Side-chain changes in an antibody Fv modelled against ribosomal protein bL25

The target is the large ribosomal subunit protein bL25 from Cyanobacteriota, possibly a single domain of it.

Target sequence: MALTVETKKRPEGSKPKALRRAGFIPANLYGHNGRESISLVVDAKVVERLLKAAAVKKTEIELNIPELEWTGKTILQEVQIHPAKGTPYHISFLATAKG

Starting Fv, with the heavy and light chains each numbered sequentially: VH: EVQLVQSGAEVKKPGESLKISCKGSGYSFTYDIIGWVRQMPGKGLEWMGIITFGWLVTRYSPSFQGQVTISADKSITTAYLQWSSLKASDTAMYYCARWDIYSDDDVYYWGQGTLVTVSS VL: DIVMTQTPLSSPVTLGQPASISCRSSQSVVDDDGDNDLSWLQQRPGQPPRLLIYKASTRLSGVPDRFSGSGAGTDFTLKISRVEAEDVGVYYCMQVLGYNVTFGGGTKVEIK

Predicted starting complex, target first:
Amino acid sequence: MALTVETKKRPEGSKPKALRRAGFIPANLYGHNGRESISLVVDAKVVERLLKAAAVKKTEIELNIPELEWTGKTILQEVQIHPAKGTPYHISFLATAKG
Amino acid sequence: EVQLVQSGAEVKKPGESLKISCKGSGYSFTYDIIGWVRQMPGKGLEWMGIITFGWLVTRYSPSFQGQVTISADKSITTAYLQWSSLKASDTAMYYCARWDIYSDDDVYYWGQGTLVTVSS
Amino acid sequence: DIVMTQTPLSSPVTLGQPASISCRSSQSVVDDDGDNDLSWLQQRPGQPPRLLIYKASTRLSGVPDRFSGSGAGTDFTLKISRVEAEDVGVYYCMQVLGYNVTFGGGTKVEIK
């Protein structure tokens, strides 16, 4: 069972609160190329479905970043949850396939 | 300065289609967020939904999902609100409001409104 | 949806006297940064709404200091210390926590 998640590059200088207000969750990808981290945003409805379907640090996710022509195998390494609201406010993806 | 200019008042009959507009000027709108607000005669404000210009992604308030279409043409910095078949209950003033993704401030700008009248 | 409840529905006041408007939310409107994402709007007769106060207590530049906002979490107040004729209109609280914004029902301020 493979989950595919489409993401977008995070606009430089954008504010996390404003992104969430626009319906996006800030995210990053690392482990794909050394210490490099790519700043991303993910549609909040996609995140909601993803968290229902995937186990943190376990479920393999095919991450797609069309703007960079990048696709790769990842896991949800960390999900930061708002303690009072119970909603995600940041997601980290870790690449699992060697590059 | 930021300005939002909406299209003019409309008088329509039930069953007709309509597309009204909200044009931004005086500022960069690359990742602006435009929201639409309905105010029925003598009533309060109702949030309808948003569109983000940079990604052209829409979100609807649950009450308006499936009732209207929100869209945009980012080449002319214009957002749209559209009905495929108007009802008398769509008679209202419609406002657009604008934010951006580069500020933590909750400061936003309002358009002047578009009065839509739907009557037989 | 976060339900916003305003009281009173109507506030007739004598010129120069104070007015106080309450807004309560069904859930906390505190964002990830600890800010109260609650705005107050004024709508004068025949005009579009305009922003008076954001983040519960921050007055927008150009808004007279007789307008003040207070409160946190779920309980908020807008005060007009000395009502003037130009203050006639309907006032709305507005939660802007996410993309699905909700408004209070409005409070009509009028001169009696």
């Amino acid at each position: 069972m493979a989950l595919t998640v489409e993401t977008k590059k995070r606009p430089e200088g954008s504010k996390p609160k404003a992104l969430r207000r626009a319906g996006f969750i800030p995210a990053n990808l690392y482990g794909h190329n050394g210490r490099e981290s790519i700043s991303l945003v993910v549609d909040a409805k996609v995140v909601e479905r993803l968290l229902k379907a995937a186990a943190v640090k376990k479920t393999e996710i095919e991450l797609n970043i069309p703007e960079l022509e990048w696709t790769g195998k990842t896991i949800l390494q960390e999900v930061q949850i708002h303690p009072a609201k119970g909603t995600p406010y940041h997601i980290s993806f870790l690449a699992t396939a060697k590059g | 300065e930021v300005q939002l200019v909406q299209s003019g008042a409309e008088v329509k009959k039930p069953g007709e289609s309509l597309k009204i507009s909200c044009k931004g000027s005086g500022y960069s709108f690359t990742y602006d967020i435009i929201g639409w607000v309905r105010q029925m005669p003598g009533k309060g404000l109702e949030w309808m939904g948003i569109i983000t210009f940079g990604w052209l992604v829409t979100r609807y308030s649950p009450s308006f999902q499936g009732q209207v279409t929100i869209s945009a043409d980012k080449s002319i910095t214009t957002a749209y609100l559209q009905w495929s078949s108007l009802k008398a209950s769509d008679t209202a003033m419609y406002y657009c409001a604008r934010w951006d993704i580069y500020s933590d401030d909750d400061v936003y700008y309002w358009g002047q409104g578009t009065l839509v009248t739907v009557s037989s | 949806d976060i339900v916003m409840t305003q009281t009173p529905l109507s506030s007739p006041v004598t010129l120069g006297q104070p007015a106080s408007i309450s807004c309560r939310s069904s859930q906390s409107v505190v964002d990830d940064d600890g800010d109260n994402d609650l705005s107050w709007l004024q709508q004068r007769p025949g005009q579009p709404p305009r922003l008076l106060i954001y983040k519960a207590s921050t007055r927008l530049s150009g808004v007279p200091d007789r307008f003040s906002g207070s409160g946190a979490g779920t309980d908020f107040t807008l005060k007009i210390s000395r009502v003037e004729a130009e203050d006639v209109g309907v006032y709305y609280c507005m939660q802007v926590l996410g993309y699905n914004v909700t408004f209070g029902g409005g409070t009509k301020v009028e001169i009696k």

Every structure and every shift in binding described here is predicted, not measured.

The first round makes the light-chain change p.Asp32Leu. The original aspartate, in CDR-L1, lies against target Arg20, His82 and Tyr89, with a salt bridge to the arginine and a hydrogen bond to the histidine. The resulting Fv is predicted to be a tighter binder than the starting design, and it becomes the template, the best design so far, on which changes are made. Leucine gives up the polar bonds but stays against His82 and Tyr89, while light-chain Tyr99 trades its backbone hydrogen bond with target Arg21 for packing. The target's rings probably suit a nonpolar neighbour better than a carboxylate, which is costly to strip of water.

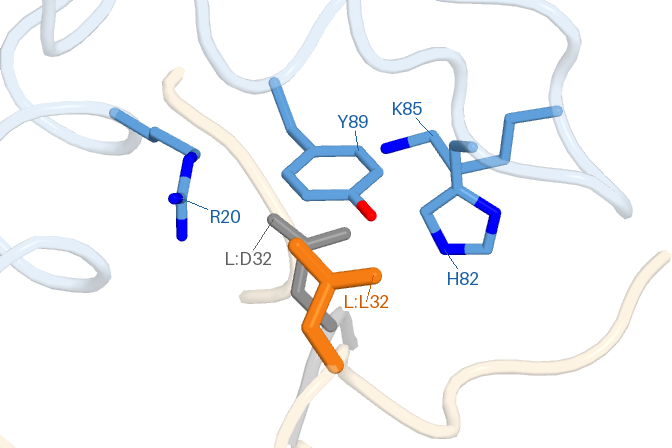
Light-chain p.Asp32Leu, with the old side chain in gray, the new one in orange, and target Arg20, His82, Lys85 and Tyr89 in blue. The close-ups each come from a single predicted structure, whose polar contacts are dashed; the text follows the consensus of the predictions, so the two can differ.

The next change is light-chain p.Tyr99Trp, in CDR-L3, where tyrosine rests on target Arg21 and Gly23. Once it is in place, the Fv is computed to bind about as before, and the template keeps tyrosine. Tryptophan recovers the backbone hydrogen bond with Arg21 but loses the tyrosine's packing, so gain and loss may cancel.

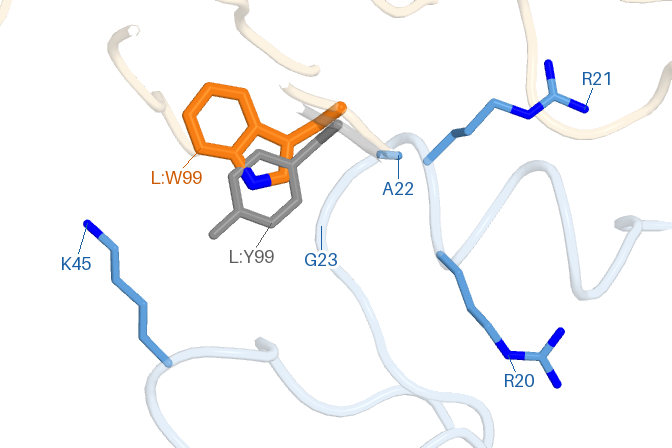
Light-chain p.Tyr99Trp beside target Arg20, Arg21, Ala22 and Gly23.

Heavy-chain p.Ile101Leu alters a CDR-H3 residue that touches target Pro11, Ser14, Ala18 and Leu19 and shares a backbone hydrogen bond with Lys15. From what the model says, the change likely has little effect on binding, and it is set aside. Leucine keeps the hydrogen bond, Ala18 and Leu19 but leaves Pro11 and Ser14, while light-chain Tyr99 regains its backbone bond to target Arg21. The site appears to tolerate a differently branched aliphatic side chain.

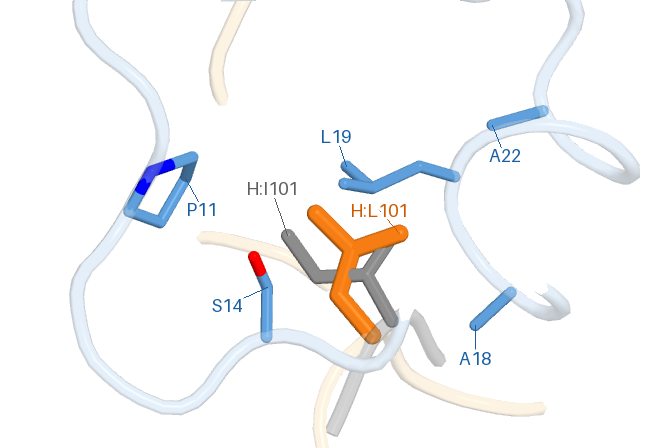
Heavy-chain p.Ile101Leu among target Pro11, Ser14, Ala18 and Leu19.

The fourth round combines heavy-chain p.Asp105Glu with light-chain p.Leu32Tyr. The aspartate only grazes target Arg21, and the leucine sits against target His82 and Tyr89. The predicted grip on the target is loosened by the pair, and neither change is kept. Glutamate finds no lasting partner, and tyrosine holds Tyr89 but loses His82. Contacts also shift elsewhere: target Lys17, for example, loses its salt bridge to heavy-chain Asp106 and gains one to light-chain Asp35. A bulky ring may fit poorly at light-chain position 32, but the two effects cannot be separated.

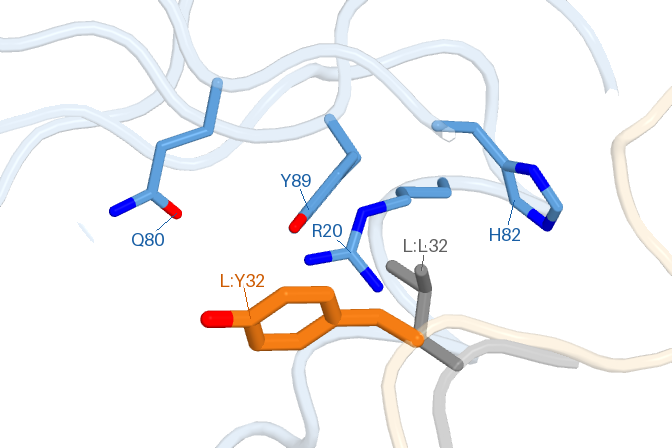
Light-chain p.Leu32Tyr with target Arg20, Gln80, His82 and Tyr89.

It is heavy-chain p.Thr52Ile together with light-chain p.Asp31Glu that is evaluated next. The threonine, in CDR-H2, touches target Ala22, and the aspartate lies against target Lys17 in a salt bridge. The result is a tighter predicted binder than the template, and both changes are carried forward. Isoleucine now meets target Phe24, while glutamate still touches Lys17 but pairs its charge with target Arg20. Heavy-chain Arg59 takes over from heavy-chain Ile50 against Ala22 and hydrogen-bonds to its backbone, and light-chain Leu32 reaches Arg20. Either hydrophobic contact with the phenyl ring or the longer reach of the acid could be responsible.

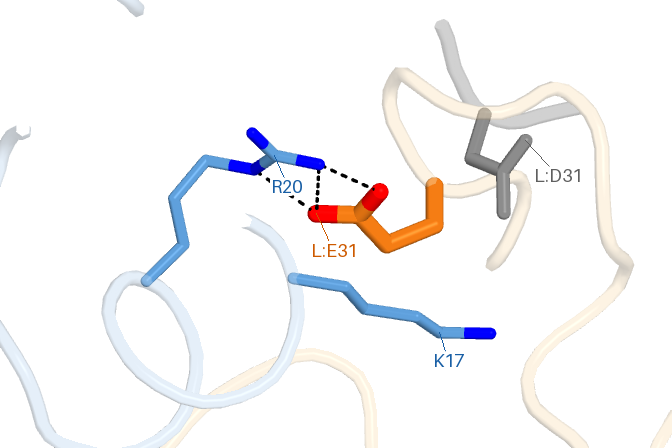
Light-chain p.Asp31Glu with target Lys17 and Arg20.

The sixth round pairs heavy-chain p.Ile101Val with light-chain p.Gly98His. The isoleucine contacts target Pro11, Ser14, Ala18 and Leu19, whereas the glycine hardly reaches target Arg21. With both changes made, the Fv is expected to bind much as before, and the template stands. Valine loses Ala18 but retains the other contacts and the backbone bond to target Lys15, and histidine stays at the margin. As with leucine, an aliphatic residue that preserves this bond seems sufficient at heavy-chain position 101.

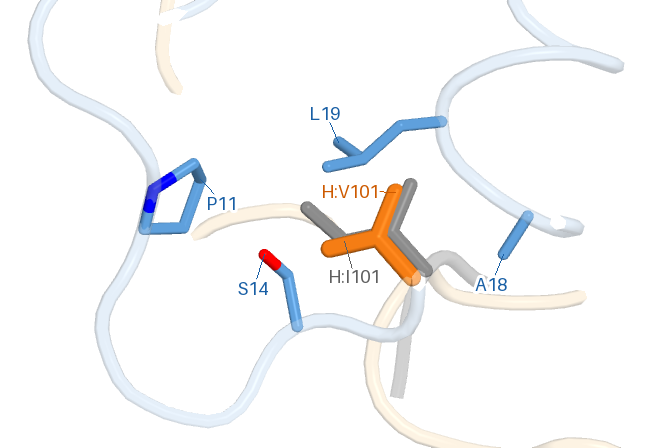
Heavy-chain p.Ile101Val among target Pro11, Ser14, Ala18 and Leu19.

Light-chain p.Tyr99Trp is then made on the current template, where tyrosine touches target Gly23 and already has the backbone hydrogen bond with target Arg21. According to the model, the change likely enhances binding, and it joins the template. Tryptophan keeps the bond and settles against target Ala22, although Arg21 loses its contact with heavy-chain Trp99 and its salt bridge with light-chain Asp37, and heavy-chain Arg59 stops packing against Ala22. The indole found no such resting place in the second round, which suggests that the intervening changes create a setting in which it is useful.

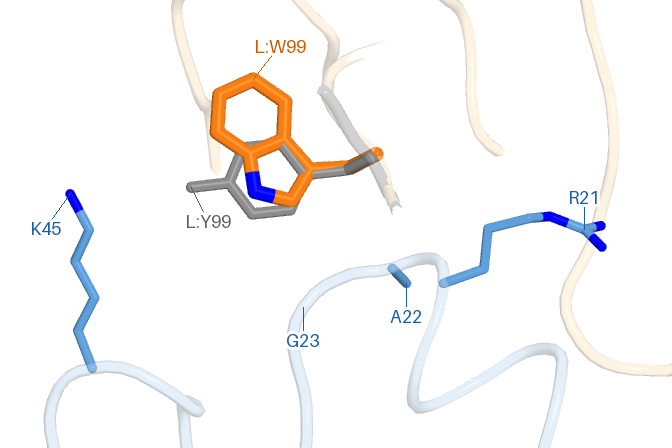
Light-chain p.Tyr99Trp beside target Arg21, Ala22 and Gly23.

The binder is next altered by light-chain p.Glu31Asp, shortening the acid that touches target Lys17 and pairs with target Arg20. Its modelled grip stays about as it was, and glutamate is retained. Aspartate returns the salt bridge to Lys17, which in turn lets go of light-chain Asp33. Either acid apparently serves. This points to heavy-chain Ile52 as the likelier source of the gain in the fifth round, though the template has changed since then.

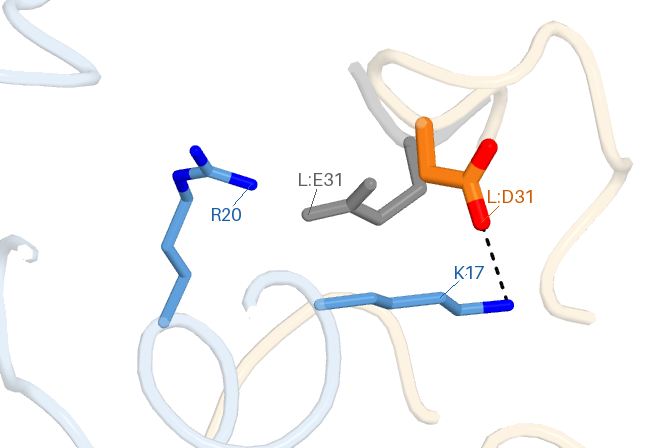
Light-chain p.Glu31Asp with target Lys17 and Arg20.

Under evaluation in the ninth round are heavy-chain p.Asp104Ile and light-chain p.Trp99Leu. The aspartate touches target Lys15, and the tryptophan lies on target Ala22 with its backbone bonded to Arg21. The variant is predicted to be a far looser binder than the template and is dropped. Isoleucine touches target Lys15 and Lys17, while leucine reaches only Gly23 and lacks the backbone bond. Light-chain Glu31 and Leu32 both lose target Arg20, and light-chain Val30 loses a backbone hydrogen bond to target Lys85. Removing the large ring plausibly unsettles the light-chain side of the interface, although this round alone cannot assign the loss.

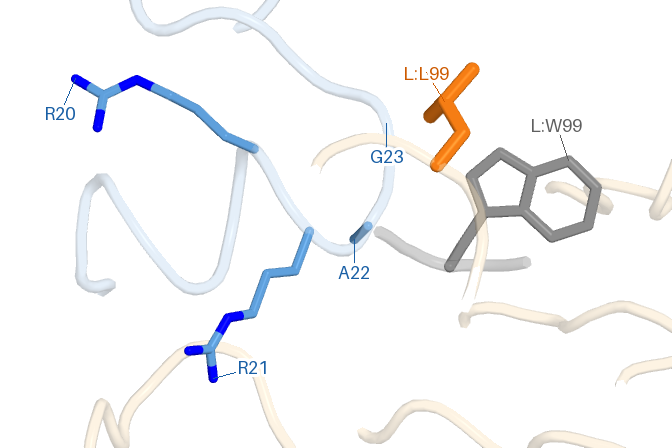
Light-chain p.Trp99Leu beside target Arg20, Arg21, Ala22 and Gly23.

Heavy-chain p.Trp55Ser replaces a CDR-H2 residue that spans target Lys8, Pro11, Phe24 and Val41. Once serine is in place, the Fv is computed to bind far more loosely, so tryptophan stays. Serine keeps only Lys8, and renewed contacts from heavy-chain Trp99 and light-chain Asp37 to target Arg21 do not compensate. The proline, phenylalanine and valine form a nonpolar patch that an indole can cover and a small polar side chain cannot. Burying it is probably a major source of the predicted affinity.

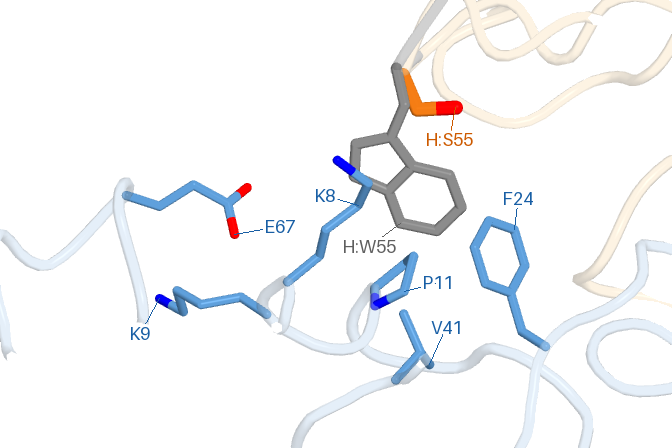
Heavy-chain p.Trp55Ser with target Lys8, Pro11, Phe24 and Val41.

Light-chain p.Asp35Gln neutralizes a CDR-L1 residue that forms a salt bridge with target Lys17. The model indicates that binding is likely unaffected, and the change is not taken up. Glutamine only brushes the lysine. Light-chain Asp33 and Asp37 and heavy-chain Asp106 also pair with Lys17, so one acid among them may be dispensable.

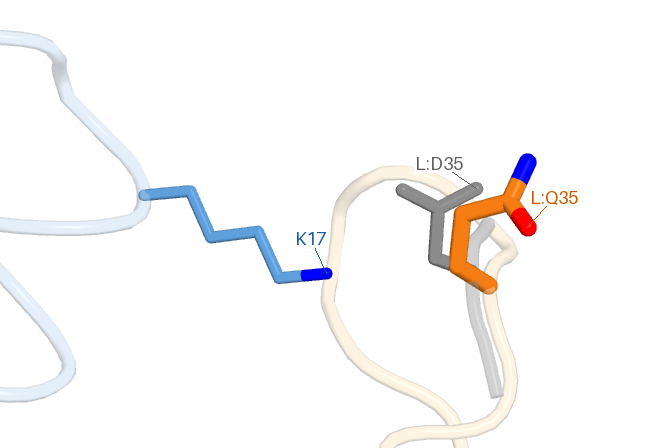
Light-chain p.Asp35Gln near target Lys17.

In the twelfth round the binder is altered by heavy-chain p.Tyr31Phe, at a CDR-H1 residue that leans on target Pro11. Its predicted grip is essentially unchanged, and the template keeps tyrosine. Phenylalanine leans on the same proline, suggesting that the ring makes the contact and the hydroxyl adds little.

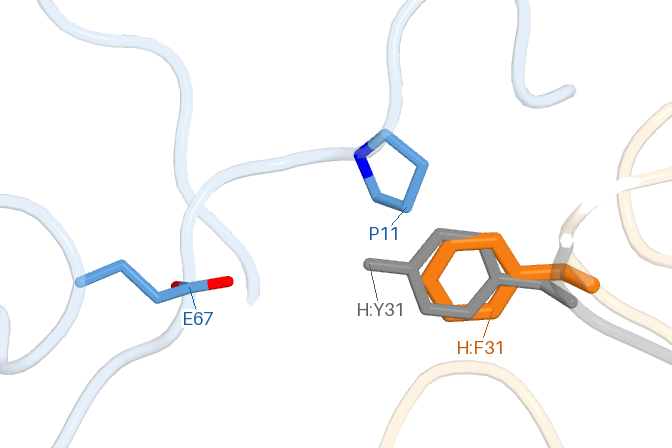
Heavy-chain p.Tyr31Phe with target Pro11 and Glu67.

It is heavy-chain p.Tyr108Gln that is examined next, at a CDR-H3 position in only glancing contact with target Arg21. The variant is modelled as about as tight a binder as the template, which is retained. Glutamine has no stable contact with the target. Arg21 switches its salt bridge from heavy-chain Asp106 to light-chain Asp37, and heavy-chain Asp104 leaves target Lys15. The tyrosine appears too peripheral to matter much.

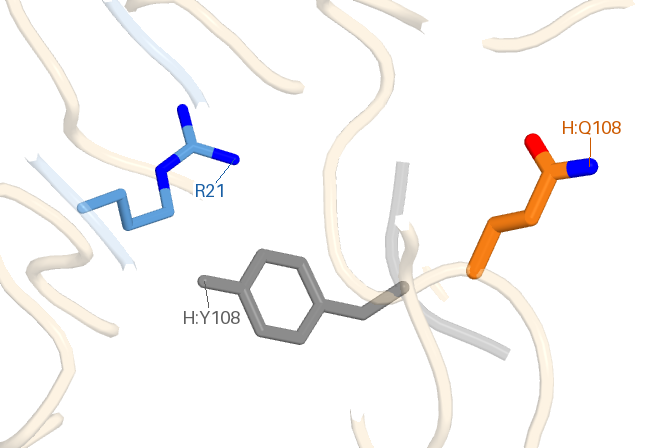
Heavy-chain p.Tyr108Gln near target Arg21.

The fourteenth round joins heavy-chain p.Arg59Ser to light-chain p.Asp37Leu. The arginine hydrogen-bonds to the backbone of target Ala22 and Gly23, rests on the glycine and forms a salt bridge with target Asp43, while the aspartate pairs with target Lys17. Once both are replaced, the Fv is predicted to bind more loosely, and neither change is kept. Serine makes no lasting contact, leucine lies against target Lys17 and Arg21, and light-chain Leu32 loses target Arg20. The loss of the arginine's polar network is a plausible cause, but removing an acid from between basic residues may also contribute.

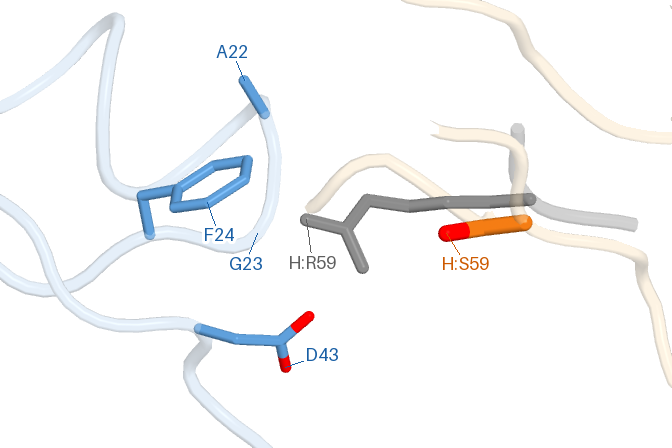
Heavy-chain p.Arg59Ser with target Ala22, Gly23, Phe24 and Asp43.

Heavy-chain p.Asp104Leu changes the CDR-H3 residue that touches target Lys15. From what the model says, it likely makes no real difference to binding, and the template stands. Leucine contacts target Lys15 and Lys17, as isoleucine did, and light-chain Asp37 regains its salt bridge with target Arg21. Charge seems unnecessary here, which makes light-chain p.Trp99Leu the likelier cause of the large loss in the ninth round, although isoleucine and leucine need not behave alike.

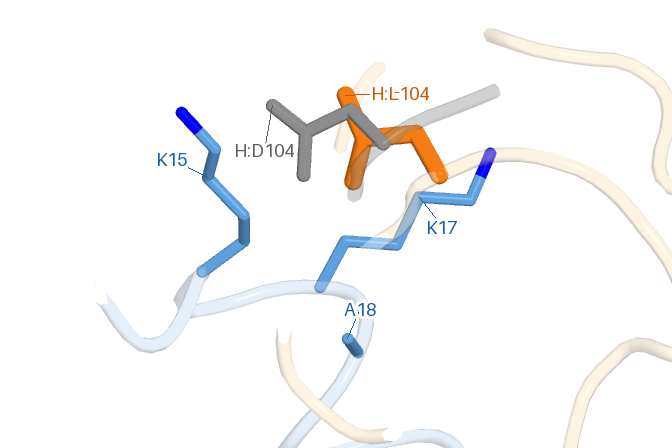
Heavy-chain p.Asp104Leu beside target Lys15, Lys17 and Ala18.

The same aspartate, still against target Lys15, is then lengthened by heavy-chain p.Asp104Glu. The computed grip remains much as it was, and aspartate stays. Glutamate touches Lys15 without forming a salt bridge, and heavy-chain Trp99 regains contact with target Arg21. The position seems to gain little from either extra reach or extra nonpolar surface.

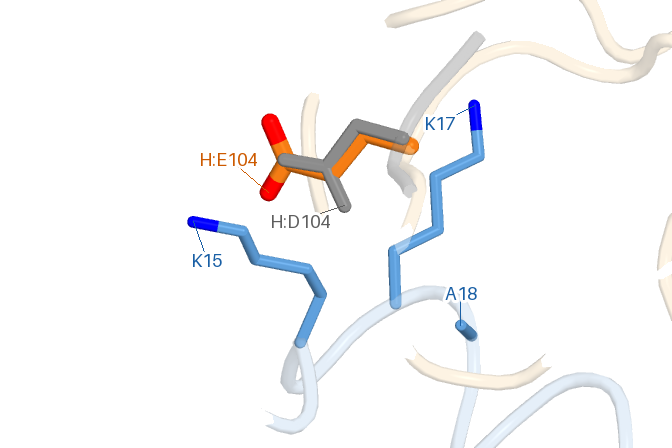
Heavy-chain p.Asp104Glu beside target Lys15, Lys17 and Ala18.

The seventeenth round evaluates the light-chain changes p.Leu32Glu and p.Gly98Gln. In this template the leucine contacts target Arg20, His82, Lys85 and Tyr89, and the glycine scarcely meets target Arg21. The result is a looser predicted binder, and the pair is discarded. Glutamine remains marginal. Glutamate keeps His82 and forms a salt bridge with Arg20, but it leaves Lys85 and Tyr89, and light-chain Glu31 loses its own bridge to that arginine. Packing thus seems to be sacrificed for an ion pair that is merely relocated. This agrees with the first round, though a cost from the glutamine is not excluded.

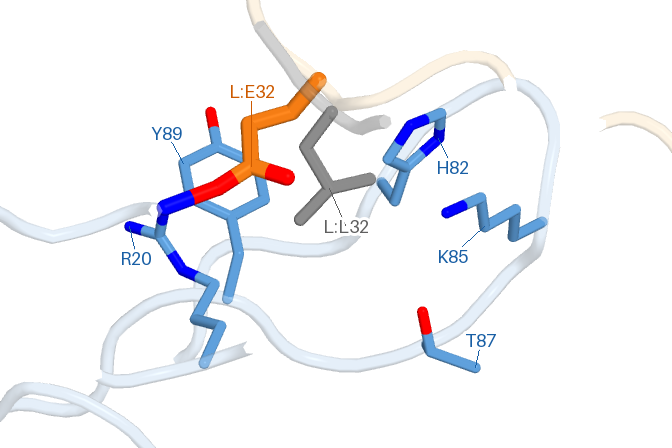
Light-chain p.Leu32Glu with target Arg20, His82, Lys85 and Tyr89.

Light-chain p.Asp33Trp replaces an acid that lies against target Lys17 and forms a salt bridge with it. With tryptophan in place, the Fv is expected to bind about as before, and the change is not carried forward. The indole rests on target Arg20, which loses its salt bridge to light-chain Glu31. The new packing may roughly repay the lost ion pairs.

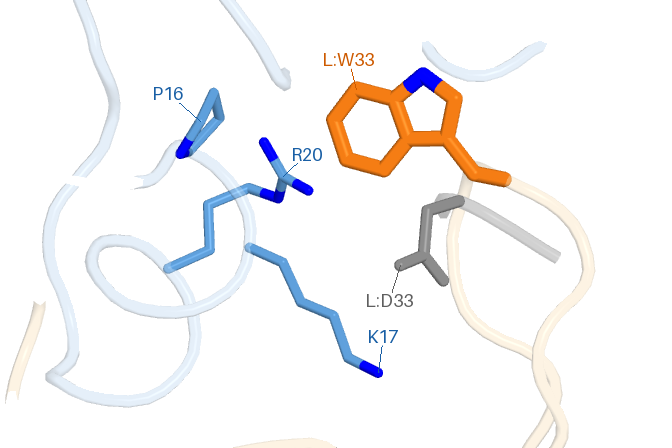
Light-chain p.Asp33Trp with target Pro16, Lys17 and Arg20.

The best design of the series is the template left by the seventh round, carrying heavy-chain p.Thr52Ile and light-chain p.Asp31Glu, p.Asp32Leu and p.Tyr99Trp. It is predicted to bind far better than the starting design, and its interface is modelled with confidence.

Final Fv: VH: EVQLVQSGAEVKKPGESLKISCKGSGYSFTYDIIGWVRQMPGKGLEWMGIIIFGWLVTRYSPSFQGQVTISADKSITTAYLQWSSLKASDTAMYYCARWDIYSDDDVYYWGQGTLVTVSS VL: DIVMTQTPLSSPVTLGQPASISCRSSQSVVELDGDNDLSWLQQRPGQPPRLLIYKASTRLSGVPDRFSGSGAGTDFTLKISRVEAEDVGVYYCMQVLGWNVTFGGGTKVEIK

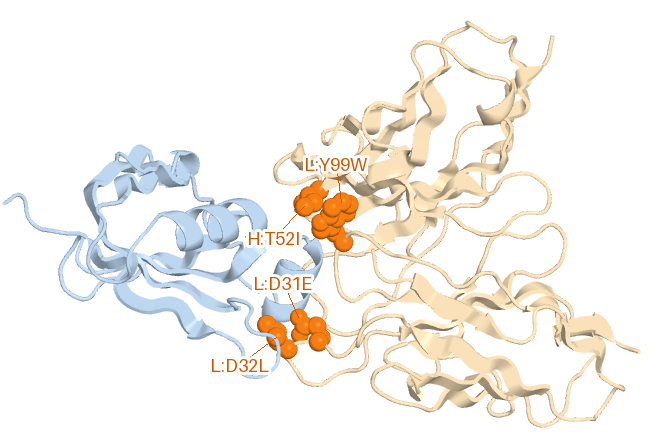
The whole final complex, with the target in pale blue, the binder in pale orange and the side chains that differ from the start as orange spheres.

Against this target, the predictions favor well-fitted nonpolar contacts on both chains. The clearest is heavy-chain Trp55 over target Pro11, Phe24 and Val41, probably helped by heavy-chain Ile52 on Phe24. Light-chain position 32 does best with leucine against target His82 and Tyr89. Light-chain position 99 favors a large aromatic residue, with tryptophan ahead of tyrosine only in the setting where it reaches target Ala22. Heavy-chain position 101 accepts isoleucine, leucine or valine, each keeping the backbone bond to target Lys15, and heavy-chain position 31 accepts tyrosine or phenylalanine on target Pro11.

Among polar contacts, the predictions favor keeping heavy-chain Arg59 against target Asp43 and the backbone of Ala22 and Gly23, along with light-chain Asp37 by target Lys17, although these binder residues are tested only together. A group of acids complements target Lys17, Arg20 and Arg21, but light-chain Asp33 or Asp35 can be replaced singly, and either acid serves at light-chain position 31. Heavy-chain positions 104 and 108 are tolerant and show no gain. The main thing to avoid is shrinking heavy-chain Trp55 or, on less direct evidence, light-chain Trp99. An acid at light-chain position 32 is also disfavored, even though it can pair with target Arg20, and a bulky ring there may be too.